Substitutions in a minibinder against a GFA family protein

The target was a GFA family protein from Rhodospirillales.

Target sequence: MPSAADDPPGYPEVTGHCLCRKVRYRATAAPIWVAYCHCPSCRRATGSVIAPYAGYRPQDLVFEGEAPVRYASSPDAIRQFCGTCGTPISYESPRWPDQIHLLLGSAEHLEDLKPQGHAYCEYQVPWFEVADNLPRGHGSP

Starting minibinder sequence: QTREEKIEKLIKKISRLASQLEVVKEYLAKNPDSDMDKEMYEWMKNNAKKLSKKLKKKIKKLKALIA

A model of the two together, with the target as the first chain:
């Protein structure tokens, strides 16, 4: 097992996998940002009332094992998920050039991926509250 | 927490902030605001400023602990 002495300096390497472990990944650099999304599309894609994401440069997110299934949810918008167990993994769109958005639910060591804000709060489910003082935006991507 | 433990945690935080700031700066340089929604671009610029301020504050705190 690698020790703390073997870790490179800088941002810790985030790894993750789907429920069945067939789709695996590692993030080789820090995310651009981490935030909660409240939009209806993210709710439907994940089955949750809120979706936390980390935005990465595509070259910094390396997929290993089985390739996730790619679903075109709108023109040029792609969502990826495990074809065997259904775990949602990522989102990408031309509205966010040179980014892939990783859903945090499949990531390990989540303490290193603390959200910095909330987007699309105009769609927040009225009975669902998050106790924090982070910025809230009526973010249109 | 011992002084050594405080220093170790602070070094980790500084390393994380510096790495993230570098990634954000490289992204913004490669992706100018002409191809991105203005509100999103400004949000990312403000995030870089917050990271830079936090990094400077942590470095100052580390220097005080080592002194």
């Amino acid at each position: 097992m690698p020790s703390a002495a073997d870790d490179p300096p800088g941002y810790p390497e985030v790894t993750g996998h789907c429920l069945c472990r067939k789709v695996r990944y590692r993030a080789t650099a820090a995310p651009i940002w981490v935030a909660y999304c409240h939009c209806p599309s993210c709710r439907r894609a994940t089955g949750s009332v809120i979706a936390p994401y980390a935005g990465y440069r595509p070259q910094d997110l390396v997929f290993e094992g089985e390739a996730p299934v790619r679903y075109a949810s709108s023109p040029d918008a792609i969502r990826q998920f495990c074809g065997t167990c259904g775990t949602p993994i990522s989102y990408e769109s031309p509205r966010w050039p040179d980014q892939i958005h990783l859903l945090l639910g499949s990531a390990e060591h989540l303490e290193d991926l603390k959200p910095q804000g909330h987007a699309y709060c105009e769609y927040q489910v009225p009975w669902f509250e998050v106790a924090d003082n982070l910025p809230r935006g009526h973010g249109s991507p | 927490q011992t002084r050594e433990e405080k220093i170790e945690k602070l070094i980790k935080k500084i390393s994380r902030l510096a790495s993230q700031l570098e990634v954000v700066k490289e992204y913004l340089a490669k992706n100018p605001d002409s191809d991105m929604d203005k509100e999103m671009y400004e949000w990312m610029k403000n995030n870089a400023k917050k990271l830079s301020k936090k990094l400077k504050k942590k470095i100052k705190k580390l220097k005080a602990l080592i002194a």

All structures and outcomes here are computed predictions, with no affinity measurements behind them.

Design 1 introduced Y27S and D35F into the starting binder and was strongly disfavored by the calculation. On binder helix 1, Y27 had packed against target I32, D98 and Q99 and hydrogen-bonded to Q99 and the P97 backbone. Serine kept only the I32 contact. The loop residue F35 reached target W96, but this apparently could not offset the loss of the tyrosine.

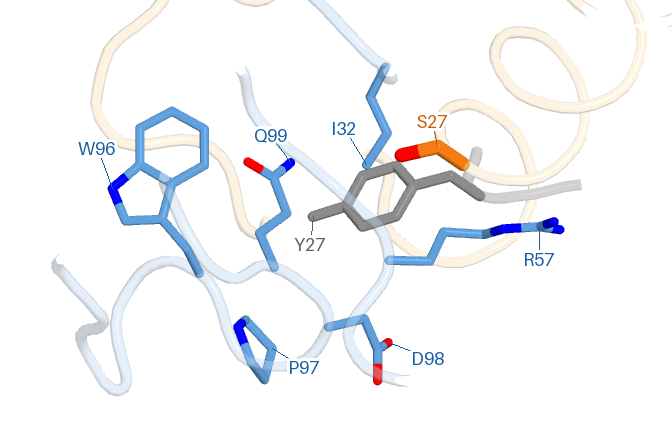
Y27S is shown with the old side chain in gray, the new one in orange, and target residues including I32, P97, D98 and Q99 in blue. Here and below, any dashes link polar atoms that lie close in one sampled model; a bond that most other predictions lack is treated as absent in the text.

Design 2, with S19L, K30E and M40D, was strongly disfavored. It could not be placed reliably on the target. K30 on helix 1 had formed a salt bridge with target D98, and M40 on helix 2 had rested against target W96 and P141. Acidic replacements plausibly brought repulsion to the first site and charge to the nonpolar second.

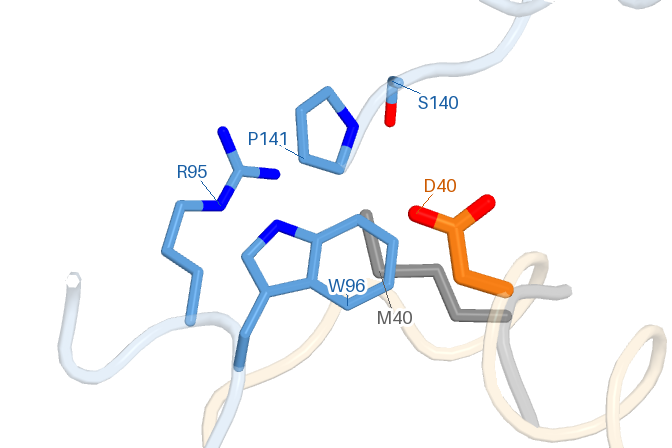
M40D is overlaid on the earlier pose, near target W96 and P141.

S19W and Q20W made up design 3, which the calculation heavily disfavored. On helix 1, S19 and Q20 had hydrogen-bonded to the target backbone at Y11 and P31, respectively. No dependable binding mode emerged, suggesting that the paired tryptophans were too bulky for so close an approach.

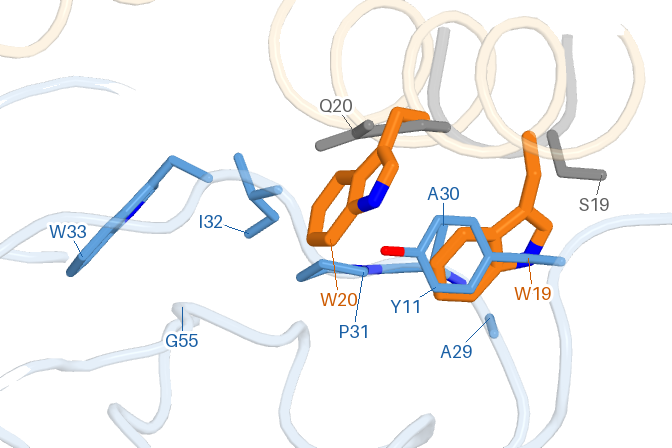
Q20W and S19W are overlaid on the earlier pose, beside target Y11, A30 and P31.

Design 4 combined S15N, K30R and N31K and was disfavored. Position 15 still only grazed target G10, and R30 preserved the salt bridge with target D98. In the binder loop, K31 lost a faint contact with target P97 and D98. These small differences did not clearly explain the result.

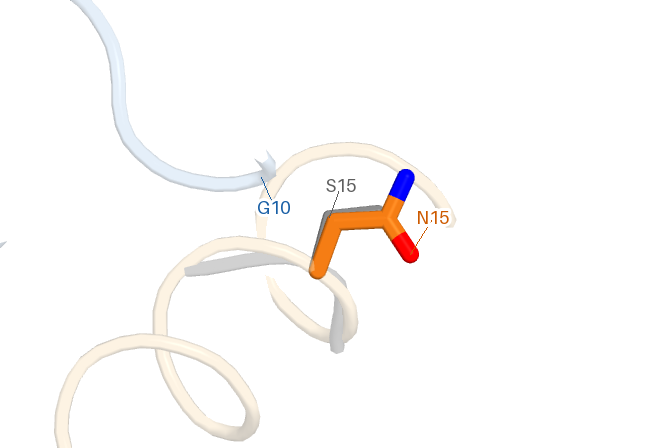
S15N is shown beside target G10.

Design 5 carried V24T and M40F and was favored over the start. On helix 1, threonine kept valine's packing against target I32 and added a hydrogen bond to its backbone. On helix 2, F40 lay against target W33, W96 and S140, with a backbone hydrogen bond to S140. Binder Q20 also exchanged its bond to target P31 for bonds to the I32 backbone and Q116. Either the added hydroxyl or the aromatic ring beside the tryptophans may have helped. Both substitutions were carried forward in the working design.

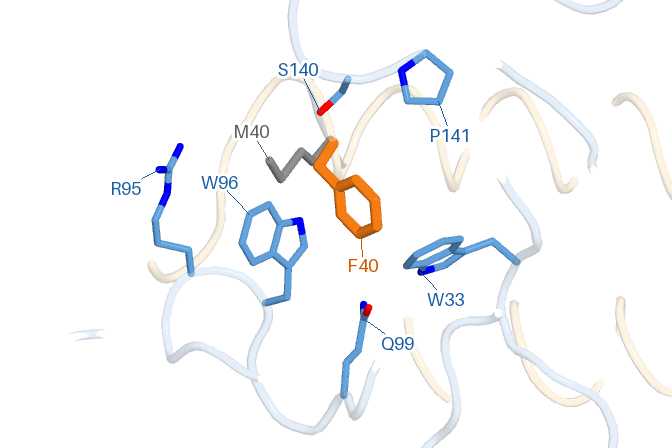
M40F is shown with target W33, W96, S140 and P141.

Y27F, E39Q and N47Q, in design 6, were disfavored relative to this new working design. Lacking a hydroxyl, F27 kept most of its packing but lost the hydrogen bonds to target P97 and Q99. On helix 2, Q47 lost the bond to target Q116, as did Q20 on helix 1. New bonds from Q39 to the target backbone at H138 and S140 seemingly did not compensate.

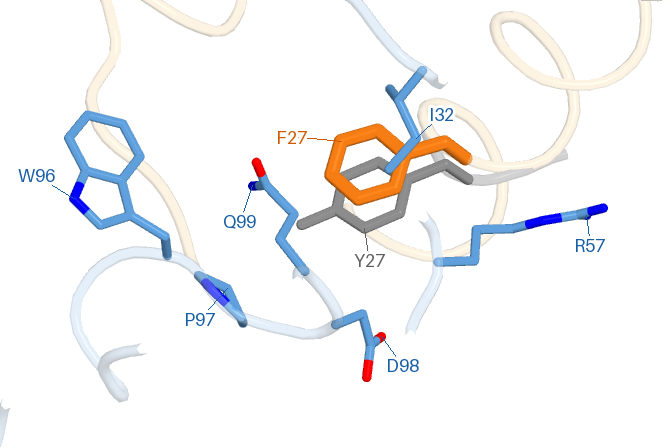
Y27F is shown with target I32, P97, D98 and Q99.

For design 7, comprising S15I, Q20E and E39K, the calculation was unfavorable. Isoleucine could not reproduce the hydrogen bond from S15 to the target G10 backbone, and E20 disengaged from target I32 and Q116, perhaps because glutamate lacks glutamine's donor group. K39 found no stable partner. The binder shifted, and T24 lost its bond to target I32.

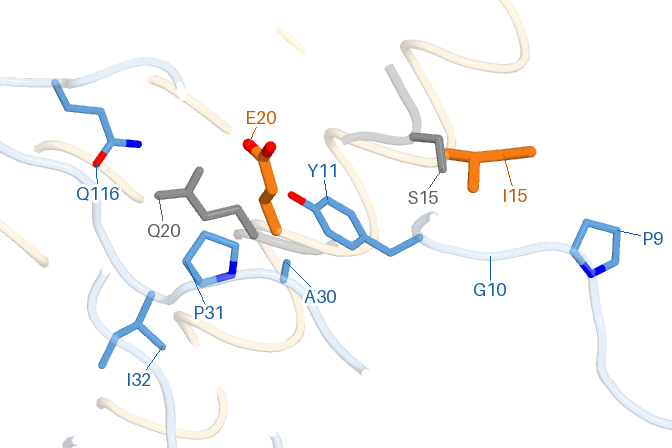
Q20E and S15I are shown with target G10, I32 and Q116.

Design 8 brought together Q20V, F40Y and W43L and was strongly disfavored. The complex could not be modelled with confidence. Valine removed the hydrogen-bonding amide of Q20, and leucine replaced a broad helix 2 ring that had covered target W33, Q116 and P141. Both helices may therefore have lost support at once.

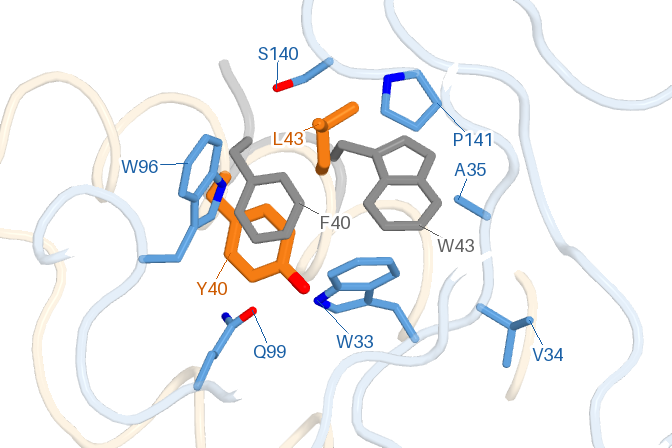
F40Y and W43L are overlaid on the earlier pose, near target W33, W96 and P141.

With S19V, M44F and N47S, design 9 was disfavored by a wide margin. V19 added packing against target G10, and F44 on helix 2 extended from target W33 to I32. However, the shorter S47 lost the hydrogen bond to target Q116, and binder Q20 lost its hold on target I32. The extra nonpolar bulk may have disturbed the fit nearby.

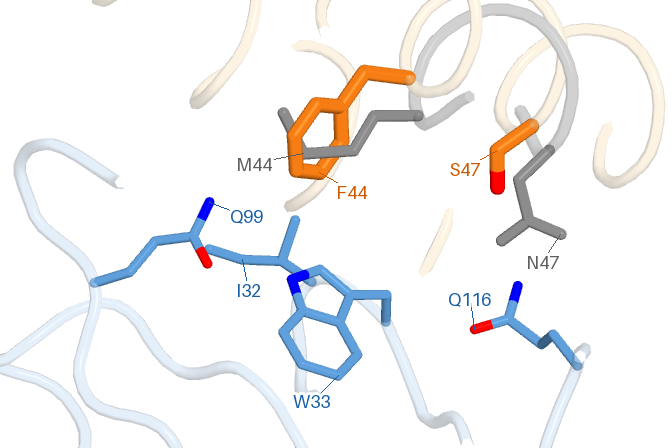
M44F and N47S are shown with target I32, W33 and Q116.

Design 10 contained Q20M, D37E and F40Y, and the calculation disfavored it. M20 lay against target P31 and W33 without glutamine's hydrogen bonds. In the loop, lengthening D37 to glutamate preserved the charge but lost a salt bridge with target R95. Y40 hydrogen-bonded to target S140 but no longer packed against W33. Any of these losses could have contributed.

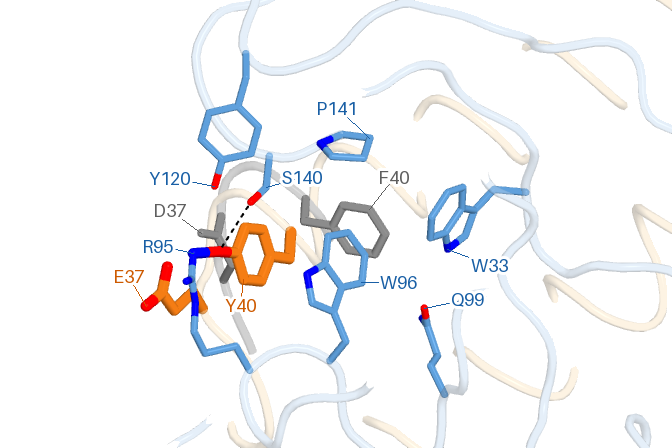
F40Y and D37E are shown with target W33, R95, W96 and S140.

The pairing of N31K and W43F in design 11 was disfavored. F43 kept contact with target Q116 and P141 and gained A35 and G117, but left W33, suggesting that the larger indole spanned this patch better. Binder Q20 also lost its hydrogen bonds. K31 again had no stable partner, and its contribution could not be separated.

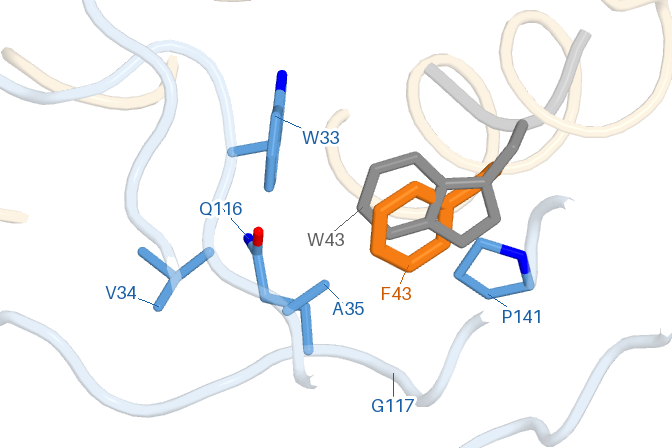
W43F is shown with target W33, A35, Q116, G117 and P141.

Design 12, with S19A, D35A and M36K, was neither favored nor disfavored. A19 sat against target Y11 as serine had, consistent with a small side chain being sufficient there. In the loop, A35 gave up only marginal contacts, and K36 lost methionine's packing against target P97 with no evident net cost. The substitutions were not retained.

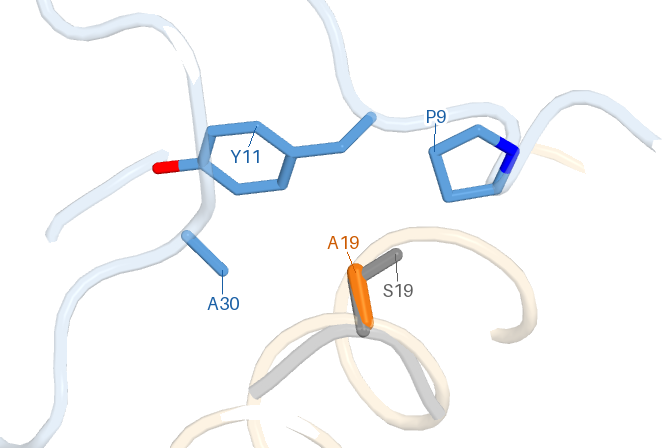
S19A is shown with target P9, Y11 and A30.

R16N, T24Y and M36Y were introduced in design 13, which was disfavored. On helix 1, N16 lost arginine's salt bridge with target D112, while Y36 in the loop left target P97. Y24 still bonded to the target I32 backbone and also reached P8. The binder moved on the target, possibly to accommodate this much larger side chain.

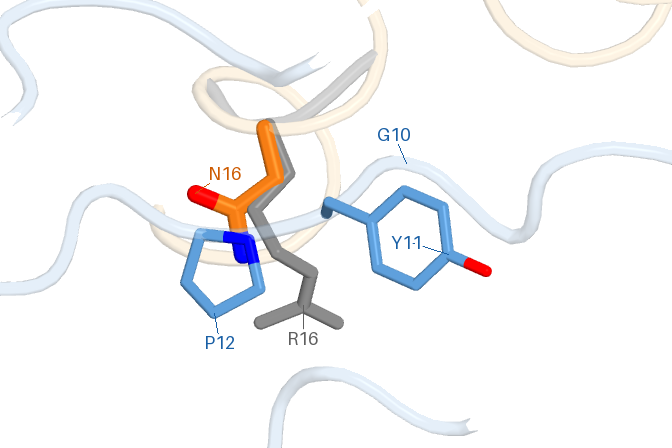
R16N is shown near target G10, Y11 and P12, with the old binder overlaid on the new pose.

Design 14 shortened side chains through E26D and N47S, and the calculation disfavored the pair. D26 on helix 1 maintained the salt bridge with target R57, whereas S47 again lost the hydrogen bond to target Q116. That loss, along with reduced contact of binder Q20 and T24 with target I32, offered a possible explanation.

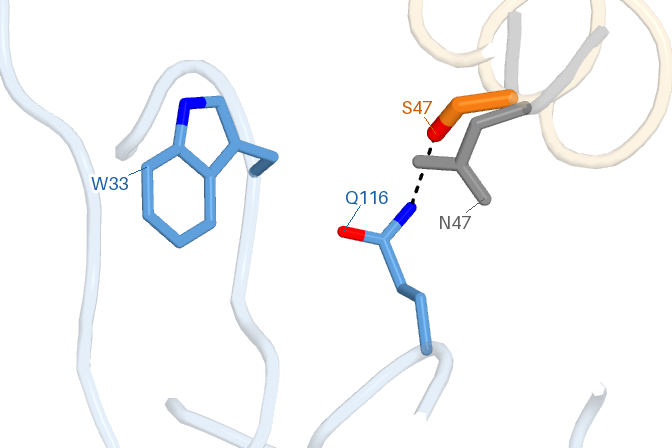
N47S is shown with target W33 and Q116.

In design 15, Q20Y and W43I were strongly disfavored. No reliable arrangement of the complex was obtained. As in design 8, the amide at position 20 and the aromatic ring at position 43 were removed together, probably undermining the fit around target I32, W33 and Q116.

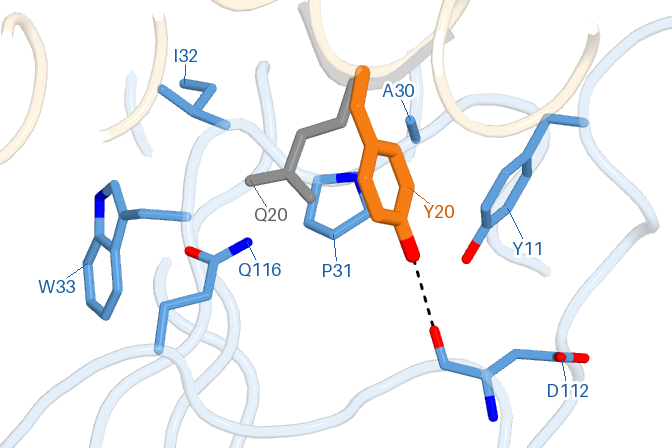
Q20Y is shown with target A30, P31, I32, W33 and Q116.

Design 16 placed K12R, R16F and E22R on helix 1 and was favored by the calculation. Where K12 had made no stable contact, R12 packed against target P12 and took over the salt bridge with D112. F16 spread across a largely nonpolar patch formed by target Y11, A30, P31, D112 and L113. The gain plausibly came from adding this packing while keeping the charge pair. R22 lay near the like-charged target R57 and may simply have been tolerated. Binder S19 gained a hydrogen bond to the target A30 backbone, while Q20 lost its bonds to target I32 and Q116, so those appeared dispensable. All three substitutions entered the working design.

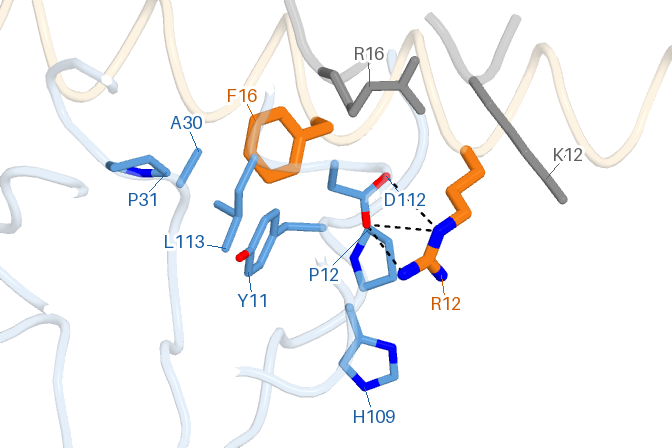
R16F and K12R are shown with target Y11, P12, A30, P31, D112 and L113.

S15A, N31Y and N47L left design 17 about level with the working design. A15 lost the hydrogen bond to the target G10 backbone, while Y31 packed against target P97 and D98, and L47 against target W33 and Q116. Binder Q20 regained its hydrogen bonds. Gains and losses may have cancelled, and the substitutions were not kept.

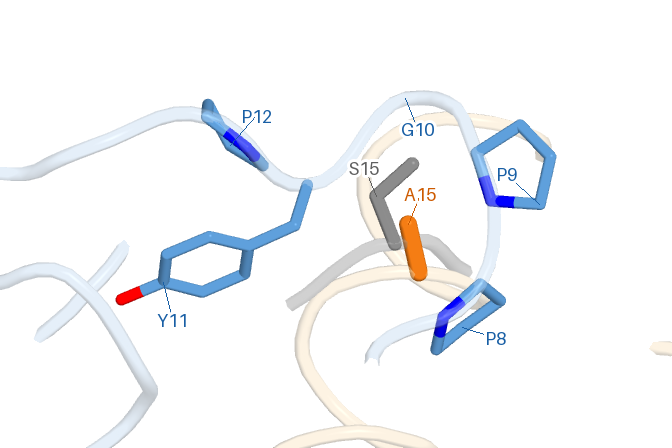
S15A is shown with target P8, P9, G10 and Y11.

Design 16 was the most favored overall, differing from the start by K12R, R16F, E22R, V24T and M40F. Its interface was predicted with confidence.

Final minibinder sequence: QTREEKIEKLIRKISFLASQLRVTKEYLAKNPDSDMDKEFYEWMKNNAKKLSKKLKKKIKKLKALIA

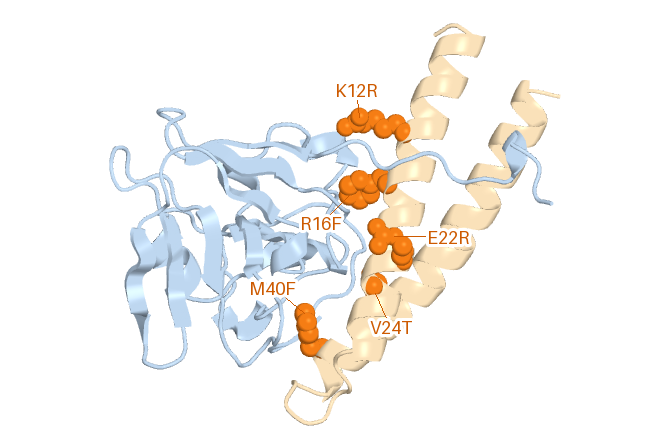
The final complex is shown with the target in pale blue, the binder in pale orange, and side chains that differ from the start as orange spheres.

Because no substitution was made alone, preferences at individual positions remained inferences. On binder helix 1, the predictions favored arginine at 12 opposite target D112, phenylalanine at 16 against the target patch around Y11 and L113, threonine at 24 at target I32, and tyrosine at 27 to bond with target P97 and Q99. On helix 2, they favored phenylalanine at 40 against target W33 and W96, and tryptophan at 43 across target W33, Q116 and P141. Binder E26 and K30 complemented the charges of target R57 and D98.

The predictions also favored keeping glutamine at binder position 20 and a small residue, serine or alanine, at 19, while position 47 accepted asparagine or leucine. They weighed against added bulk at 19 or 24, removal of the hydroxyl at 27, aspartate or tyrosine at 40, smaller side chains at 43, and serine or glutamine at 47.